# Designing an antibody against bacterial dihydroorotate dehydrogenase

How can an antibody grip a surface where acidic, basic and nonpolar side chains lie close together? That is the problem posed by this site on a bacterial dihydroorotate dehydrogenase. Charges need suitable partners, and nonpolar patches need a close fit. All structures and binding effects described here are computed, and none has been measured.

Target sequence: MTDERTKMNATIYKIVPALLWQEARRAGQFAGAPIDLADGFIHFSTHDQVAETAARHFEGQTDLLLVAVDADALGDKLVYEPSRGGALFPHLYAPLTLDAVRWEKPLPLGADGKHIFPELAP

Starting antibody Fv: VH: EVQLVQSGAEVKKPGESLKISCKASGYSFTSYLIGWVRQMPGKGLEWMGIIYPRLSVIRYSPSFQGQVTISADKSISTAYLQWSSLKASDTAMYYCARIEHEDKEYDYWGQGTLVTVSS VL: DIQMTQSPSSLSASVGDRVTITCQASQDISKFLNWYQQKPGKAPKLLIYDASKLQTGVPSRFSGSGSGTDFTLTISSLQPEDIATYYCQQSVGLYDATFGQGTKVEIK

In silico complex, binder last:
Amino acid sequence: MTDERTKMNATIYKIVPALLWQEARRAGQFAGAPIDLADGFIHFSTHDQVAETAARHFEGQTDLLLVAVDADALGDKLVYEPSRGGALFPHLYAPLTLDAVRWEKPLPLGADGKHIFPELAP
Amino acid sequence: EVQLVQSGAEVKKPGESLKISCKASGYSFTSYLIGWVRQMPGKGLEWMGIIYPRLSVIRYSPSFQGQVTISADKSISTAYLQWSSLKASDTAMYYCARIEHEDKEYDYWGQGTLVTVSS
Amino acid sequence: DIQMTQSPSSLSASVGDRVTITCQASQDISKFLNWYQQKPGKAPKLLIYDASKLQTGVPSRFSGSGSGTDFTLTISSLQPEDIATYYCQQSVGLYDATFGQGTKVEIK
């Protein structure tokens, strides 16, 4: 069978408003941001995609968290799907259970208006 | 190399059924969405609905909900648009187009299927 | 639903003229707007994505700008092959795409 590599990275990342993430922690799972709910899956980024995600979708926003997620813990509902140019993006077709979260860290704006990322794992 | 090839023009009478097709090639059919777009004579583009073949998820524009059926056959990489009972007002050009999940642009379009409904 | 309103509905211009087409969204859509060209008798073709980025193979005389609610497609020097109808389309969500009503461009 033509192999689809549904789990290419050990860690994947979600940028999320801190208040929305607090709601997820109270609920015991993250069901998705408004765009995730509208699209029917939770959008994630790999380590080499997440800076562009921040620039494209979160420009100028404050009070964000970067949530690192164990891709292997998500099972077969995590699917890598192509975008423009063929790059594969991780999409989760289920709620994110909190036991898959490796860490959550602030994602602040720097003086140049770009977000400041912590060390990212591939 | 990506191609969407639609079935040929149709001339039908009111009340008849019709199923038109959109065959995809040059990419993984189940990895992208297919949208259907209507263009009435001399009018603009109206999205009708979208199917994601991997999950068989179908969403219709409110204007077309209950008016048409969208489906796909993954084994032959083909999407379908279907009417159970055509009306004269269904006379239009119908396009299929590929949509990708992140940027959501309609990047490749079929050549169109002209459907003419007249007595 | 996000409504997209284009103006003008049609225009005539001479070869070499600068042509400007506008598109207004009913709510803030950031830069998530695409432009399509439909030549007579042909399927639509993607010209511009993300408001301002040129699709491969599109001549550099085409450009897009704007964000939020107001967007512009510009043809810097109109050519005879640019006779077409141009459509904007918001791309915020997968399942709620909407097109503007179109702008027909003719050569006078």
């Amino acid at each position: 069978m033509t192999d689809e590599r549904t789990k290419m990275n050990a860690t994947i990342y979600k940028i999320v408003p801190a208040l929305l993430w607090q709601e997820a922690r109270r609920a015991g799972q993250f069901a998705g941001a408004p765009i995730d709910l509208a699209d029917g899956f939770i959008h994630f980024s790999t380590h080499d995609q997440v800076a562009e995600t921040a620039a494209r979708h979160f420009e100028g926003q404050t009070d964000l968290l970067l949530v690192a997620v164990d891709a292997d813990a998500l099972g077969d509902k995590l699917v890598y799907e192509p975008s423009r140019g063929g790059a594969l993006f991780p999409h989760l077709y289920a709620p994110l259970t909190l036991d898959a979260v490796r860490w959550e860290k602030p994602l602040p704006l720097g003086a140049d208006g770009k977000h400041i990322f912590p060390e990212l794992a591939p | 190399e990506v191609q969407l090839v639609q079935s040929g023009a149709e001339v039908k009478k009111p009340g008849e059924s019709l199923k038109i097709s959109c065959k995809a090639s040059g990419y993984s059919f189940t990895s992208y969405l297919i949208g259907w777009v209507r263009q009435m004579p001399g009018k603009g583009l109206e999205w009708m609905g979208i199917i994601y073949p991997r999950l068989s998820v179908i969403r219709y524009s409110p204007s077309f909900q209950g008016q048409v059926t969208i489906s796909a056959d993954k084994s032959i990489s083909t999407a379908y648009l279907q009417w159970s009972s055509l009306k004269a007002s269904d006379t239009a050009m119908y396009y299929c187009a590929r949509i990708e999940h992140e940027d959501k642009e309609y990047d490749y379009w079929g050549q169109g299927t002209l459907v003419t409904v007249s007595s | 639903d996000i409504q997209m309103t284009q103006s003008p509905s049609s225009l005539s211009a001479s070869v070499g003229d600068r042509v400007t087409i506008t598109c207004q969204a009913s709510q803030d859509i950031s830069k998530f707007l695409n432009w399509y060209q439909q030549k007579p008798g042909k399927a639509p073709k993607l010209l511009i994505y993300d408001a301002s980025k040129l699709q491969t193979g599109v001549p550099s005389r085409f450009s897009g700008s704007g964000s939020g609610t107001d967007f512009t497609l510009t043809i810097s020097s109109l050519q005879p092959e640019d006779i077409a109808t141009y459509y904007c389309q918001q791309s915020v969500g997968l399942y709620d795409a909407t097109f503007g009503q179109g702008t027909k461009v003719e050569i006078k």

Numbering runs sequentially along each chain, and antibody residues are marked VH or VL. Each candidate is made from, and compared with, the best design so far, called the template.

## The loops around CDR-H3

What happens when VH Y32V and L55Y are combined with VL F32P and Y95F? Computed binding goes down sharply. In the template, VH Y32 rests against target P82, VH L55 against target Y93, and VL F32 against target R56 and H57, while VL Y95 only grazes target A38 and D39. The candidate has no reliable placement, so its contacts cannot be read. Losing aromatic rings and putting proline into CDR-L1 may both contribute.

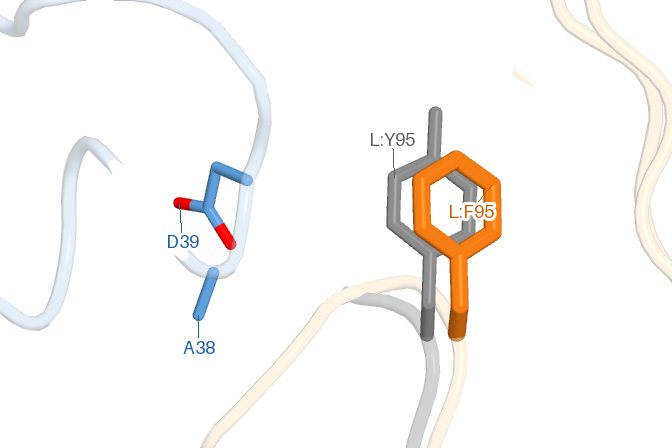
VL Y95F near target A38 and D39, with the old side chain in gray, the new one in orange and target residues in blue. Each close-up shows one of several predicted models, with close polar atoms joined by dashes; the description keeps to bonds found in a majority of the models.

How does VH S31R fare together with VL Y49W, L94R and Y95P? The set is predicted to destabilize the complex severely. Originally, VH S31 touches target P82, the framework residue VL Y49 lies against target R84, and the VL L94 backbone hydrogen-bonds to target D39. Larger side chains and a proline in CDR-L3 could disturb this fit, but the modelled pose is too uncertain to tell.

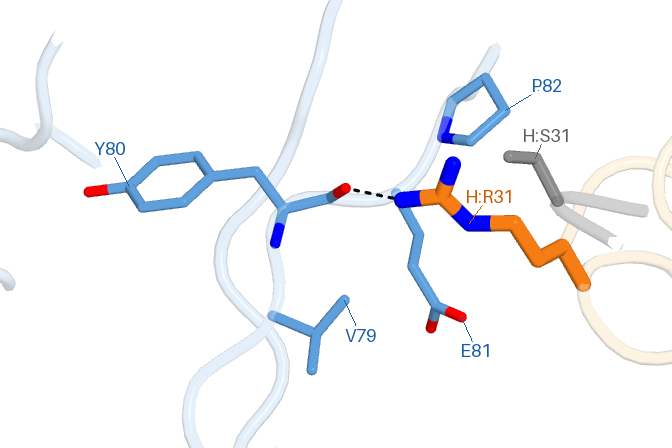
VH S31R beside target V79, Y80, E81 and P82.

What does VL G93Y do in CDR-L3? The modelled interface improves, and this candidate becomes the template. Glycine hardly reaches target I35 and D39, whereas tyrosine settles against target I35 and A38. Covering this nonpolar patch probably explains the gain. Elsewhere, VH D103 adds a hydrogen bond to the backbone of target R84, while VL Q55 loses its hydrogen bond to that residue.

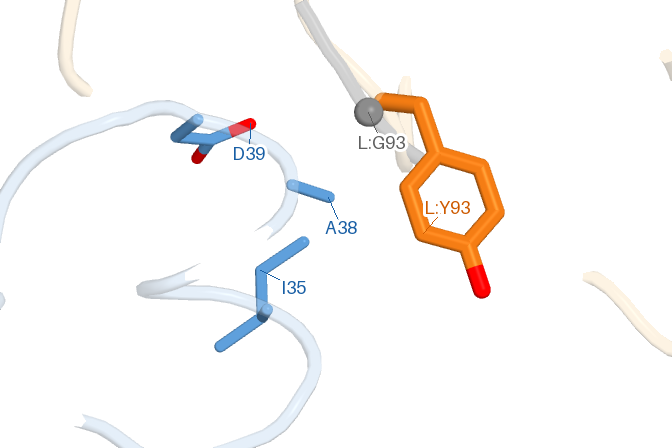
VL G93Y with target I35, A38 and D39.

## CDR-H3 and its light-chain neighbours

What follows from VH K104Y in CDR-H3? It is computed to be strongly unfavorable. The lysine forms a salt bridge with target D39, which neutral tyrosine cannot reproduce. No dependable pose emerges, but the lost charge pair is a likely cause.

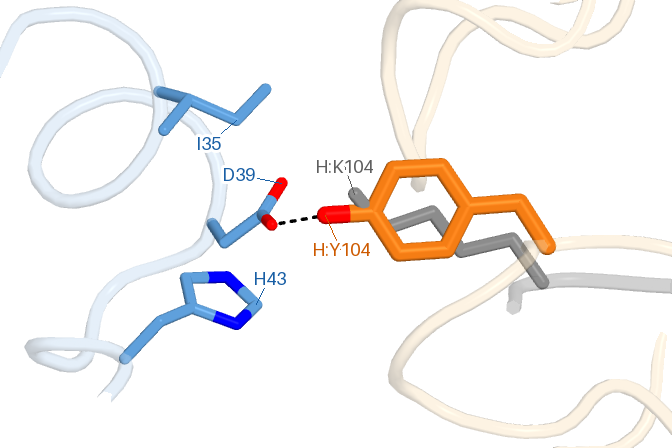
VH K104Y near target I35, D39 and H43.

What about VH Y32S with VL D50A, Y93N and L94H? The modelled interface deteriorates greatly. These mutations remove the rings that meet target P82, I35 and A38, along with the VL D50 carboxylate that pairs with target R56 and R84. They also alter the residue whose backbone bonds to target D39. With the pose unresolved, no single change can be blamed.

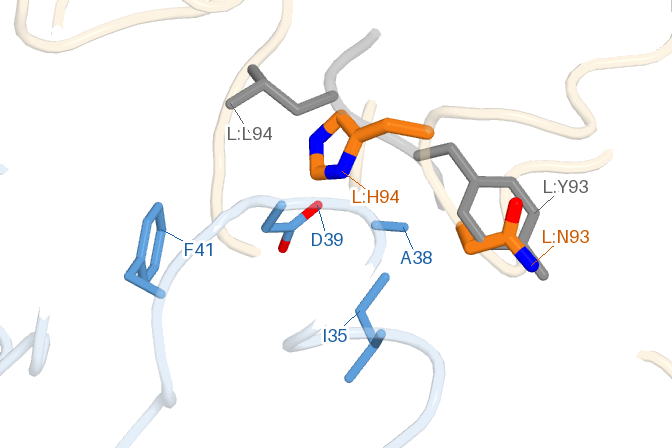
VL L94H and Y93N near target I35, A38, D39 and F41.

How does the complex respond to VH E102V? Computed binding is about the same, and the template stays. Valine keeps the glutamate's contact with target S83 and F89 but cannot make its hydrogen bonds to target H43 and H91. Those bonds may be worth little overall, since burying a carboxylate means stripping away its water.

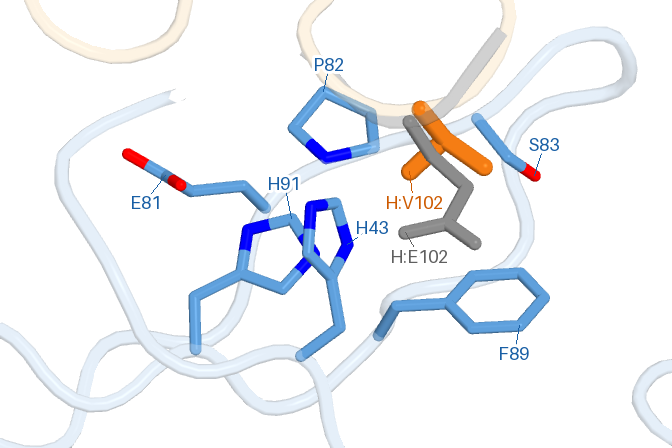
VH E102V among target H43, E81, P82, S83, F89 and H91.

What comes of VH D103Y with VL F32L, Y49E and L94K? Computed binding falls steeply. VH Y103 hydrogen-bonds to target E52 and spreads over nearby residues, but gives up the aspartate's salt bridges to target R56 and R84. VL L32 still touches target R56 and H57, and VL E49 pairs with target R84. VL K94 touches target D39 without the former backbone bond, and VL K53 now sits near the like-charged target R84. The broader contact apparently cannot repay the disturbed polar network.

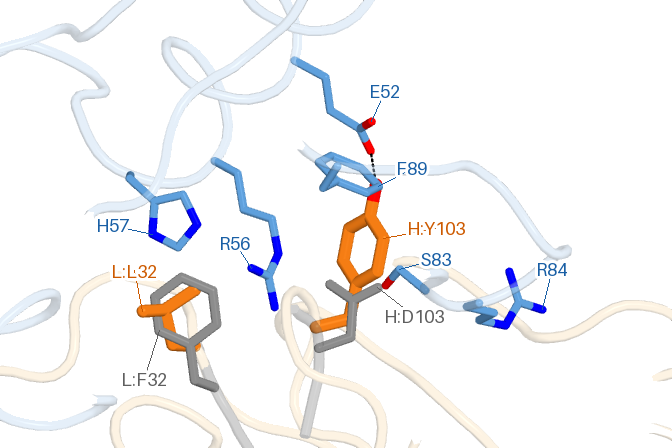
VH D103Y and VL F32L with target E52, R56, H57, S83, R84 and F89.

How do VL K31R, F32Y, Y49K and Y95H behave together? They are predicted to destabilize the complex markedly. In the template, VL K31 and F32 meet target R56, VL Y49 meets target R84, and VL Y95 meets target D39. A new lysine beside target R84 could be repelled, though the candidate's position is too uncertain to confirm this.

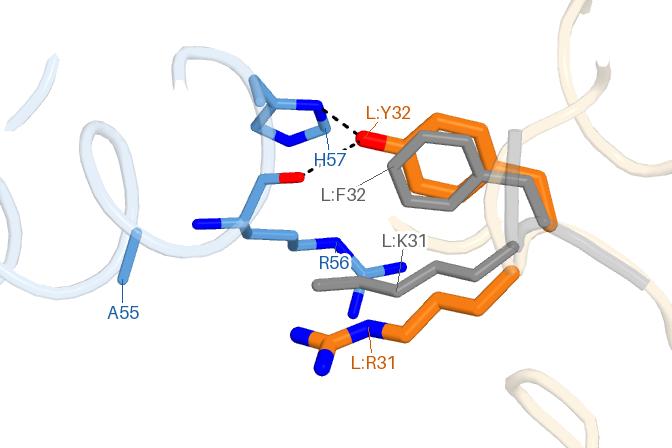
VL F32Y and K31R near target A55, R56 and H57.

## CDR-H2 and the flanks of CDR-H3

What is the effect of VH Y52I, E100D, K104Y and E105D? The combination is computed to be unfavorable. In CDR-H2, VH I52 loses the tyrosine's hydrogen bond to target E81 and its contact with target Y93. VH D100 still touches target S83, and VH D105 keeps a salt bridge to target R84. VH Y104 offers target D39 a hydrogen bond in place of a salt bridge, and the VL L94 backbone lets go of that aspartate. Weaker pairing there is one plausible cause.

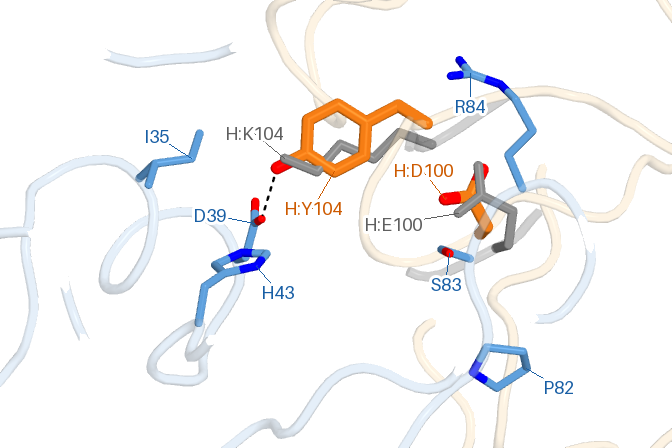
VH E100D and K104Y with target I35, D39, H43, P82, S83 and R84.

And VH Y52N, E100S and E105D with VL V92L? Computed binding goes up greatly, and the template takes on all these mutations. VL L92 rests against target I35, which valine scarcely reached, and VH D105 maintains the salt bridge to target R84. The smaller VH N52 and S100 hardly touch the target. Meanwhile, VH R54 gains a salt bridge to target E81, and VH R59 a hydrogen bond to the backbone of target A38. The loops may seat better, but this candidate alone cannot divide the credit.

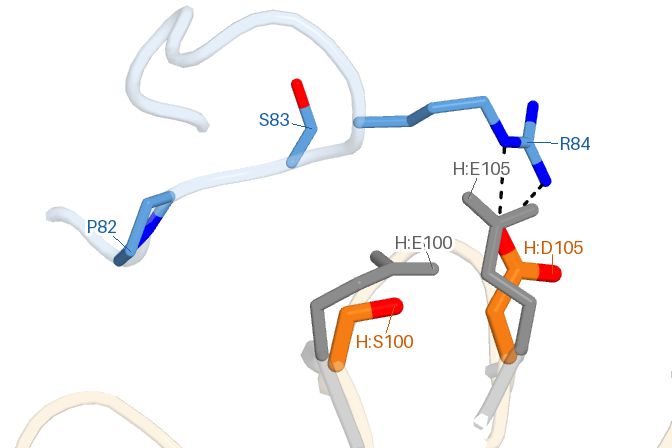
VH E100S and E105D near target P82, S83 and R84.

## Charge and shape across the site

What do VH S31D and Y32F do alongside VL Y49E and L94E? The modelled interface deteriorates badly. VH F32 keeps contact with target P82, and new salt bridges join VH D31 to target R5 and VL E49 to target R84. However, VH D31 approaches the acidic target E81, and VL E94 approaches target D39, losing its backbone bond. VH D103 and VL D50 also lose their salt bridges to target R84. Repulsion and lost pairings probably outweigh the additions.

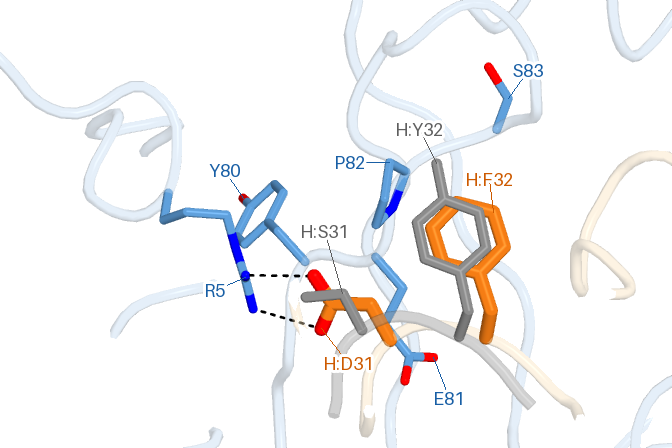
VH S31D and Y32F with target R5, Y80, E81, P82 and S83.

What if VH D105E restores the starting residue? This is computed to be highly unfavorable. Aspartate pairs with target R84, but glutamate only brushes it, and VL D50 loses its salt bridge there too. Glutamate did form this pair in earlier templates, so the shorter side chain seems to suit the present loop arrangement in particular.

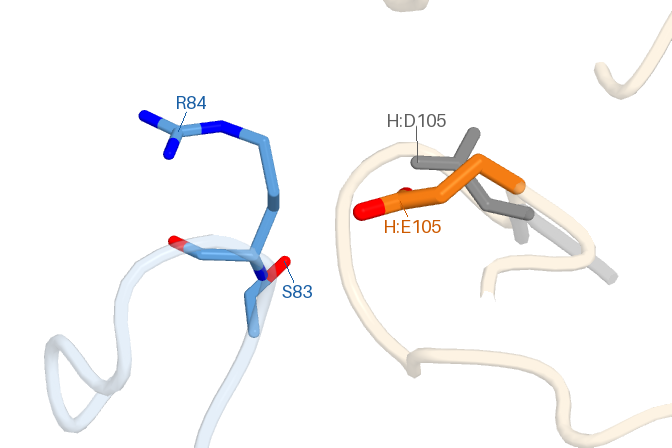
VH D105E beside target S83 and R84.

Where does VH H101R lead? Predicted stability is essentially unchanged, so the template keeps histidine. Both residues lie against target F41 and E81. Arginine turns the hydrogen bond with target E81 into a salt bridge and adds a hydrogen bond to target Y93. The contacts alone do not explain why this brings no gain.

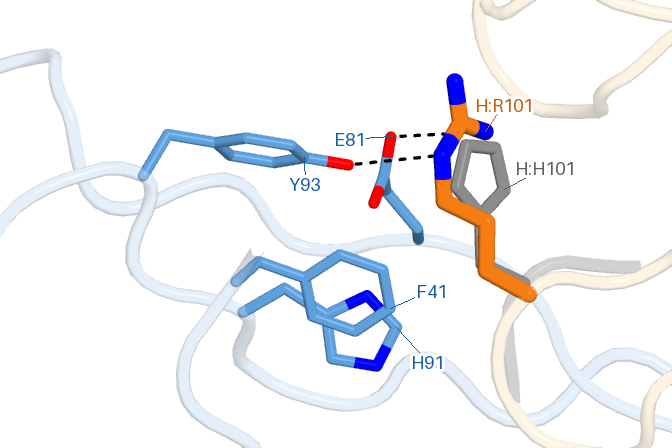
VH H101R with target F41, E81, H91 and Y93.

How does VL L92D play out in CDR-L3? Computed binding drops a long way. Leucine covers target I35, while aspartate finds no lasting partner. Nearby, VL Y93 loses target A38 and VL L94 loses its backbone bond to target D39. A charge facing this nonpolar patch appears to unsettle the loop.

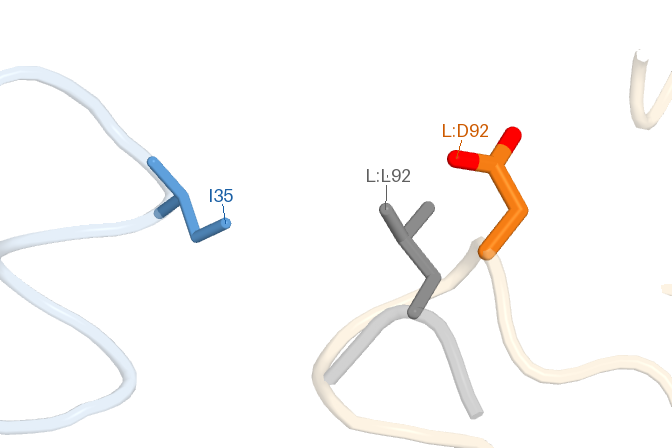
VL L92D next to target I35.

What does VH K104Y do on the present template? It is predicted to destabilize the complex. Tyrosine touches and hydrogen-bonds to target D39, but the salt bridge is gone. The contacts of VL Y93 with target A38 and of the VL L94 backbone with target D39 also disappear. Every candidate with this mutation falls behind its template, suggesting that the site prefers lysine's charge and slimmer shape.

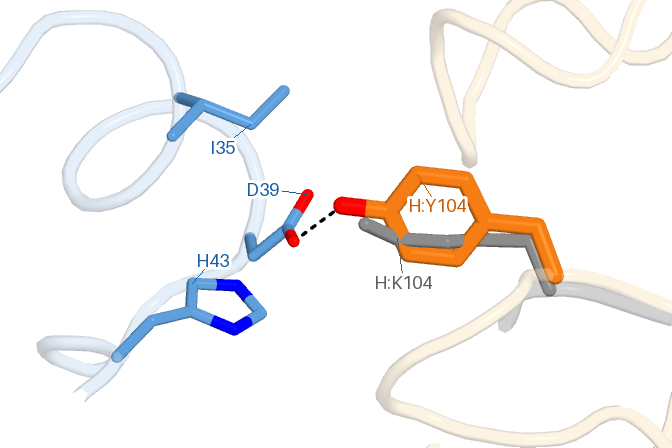
VH K104Y with target I35, D39 and H43.

## The interface as a whole

The best design carries VH Y52N, E100S and E105D with VL V92L and G93Y. Its computed binding is far above that of the starting antibody, and its interface is modelled with confidence.

Final sequence: VH: EVQLVQSGAEVKKPGESLKISCKASGYSFTSYLIGWVRQMPGKGLEWMGIINPRLSVIRYSPSFQGQVTISADKSISTAYLQWSSLKASDTAMYYCARISHEDKDYDYWGQGTLVTVSS VL: DIQMTQSPSSLSASVGDRVTITCQASQDISKFLNWYQQKPGKAPKLLIYDASKLQTGVPSRFSGSGSGTDFTLTISSLQPEDIATYYCQQSLYLYDATFGQGTKVEIK

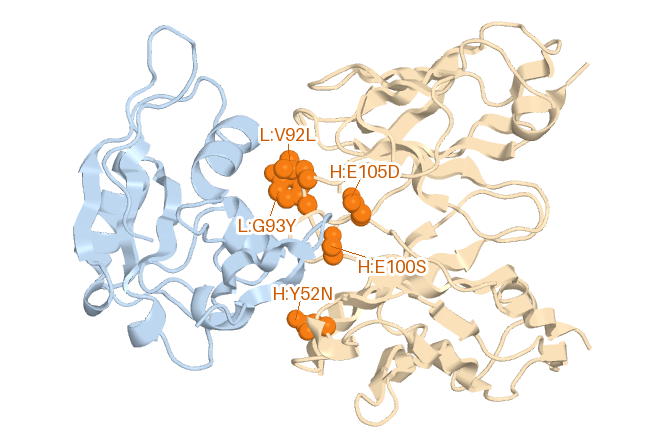
The final complex, with the target in pale blue, the antibody in pale orange and side chains that differ from the start as orange spheres.

The predictions favor carboxylates at VH D103, VH D105 and VL D50 facing the basic patch of target R56 and R84, with aspartate preferred at VH 105 in this design. They favor lysine at VH 104 opposite target D39, supported by the VL L94 backbone. Target I35 and A38 are best covered by large, largely nonpolar side chains, here VL L92 and Y93.

Rings at VH Y32, VL F32 and VL Y49 remain in the best design, though none is tested alone. VH 101 tolerates histidine or arginine, and VH 102 glutamate or valine. The predictions argue against a carboxylate facing target I35, against trading the central salt bridges for aromatic bulk, and, less certainly, against placing acids beside target D39 or E81.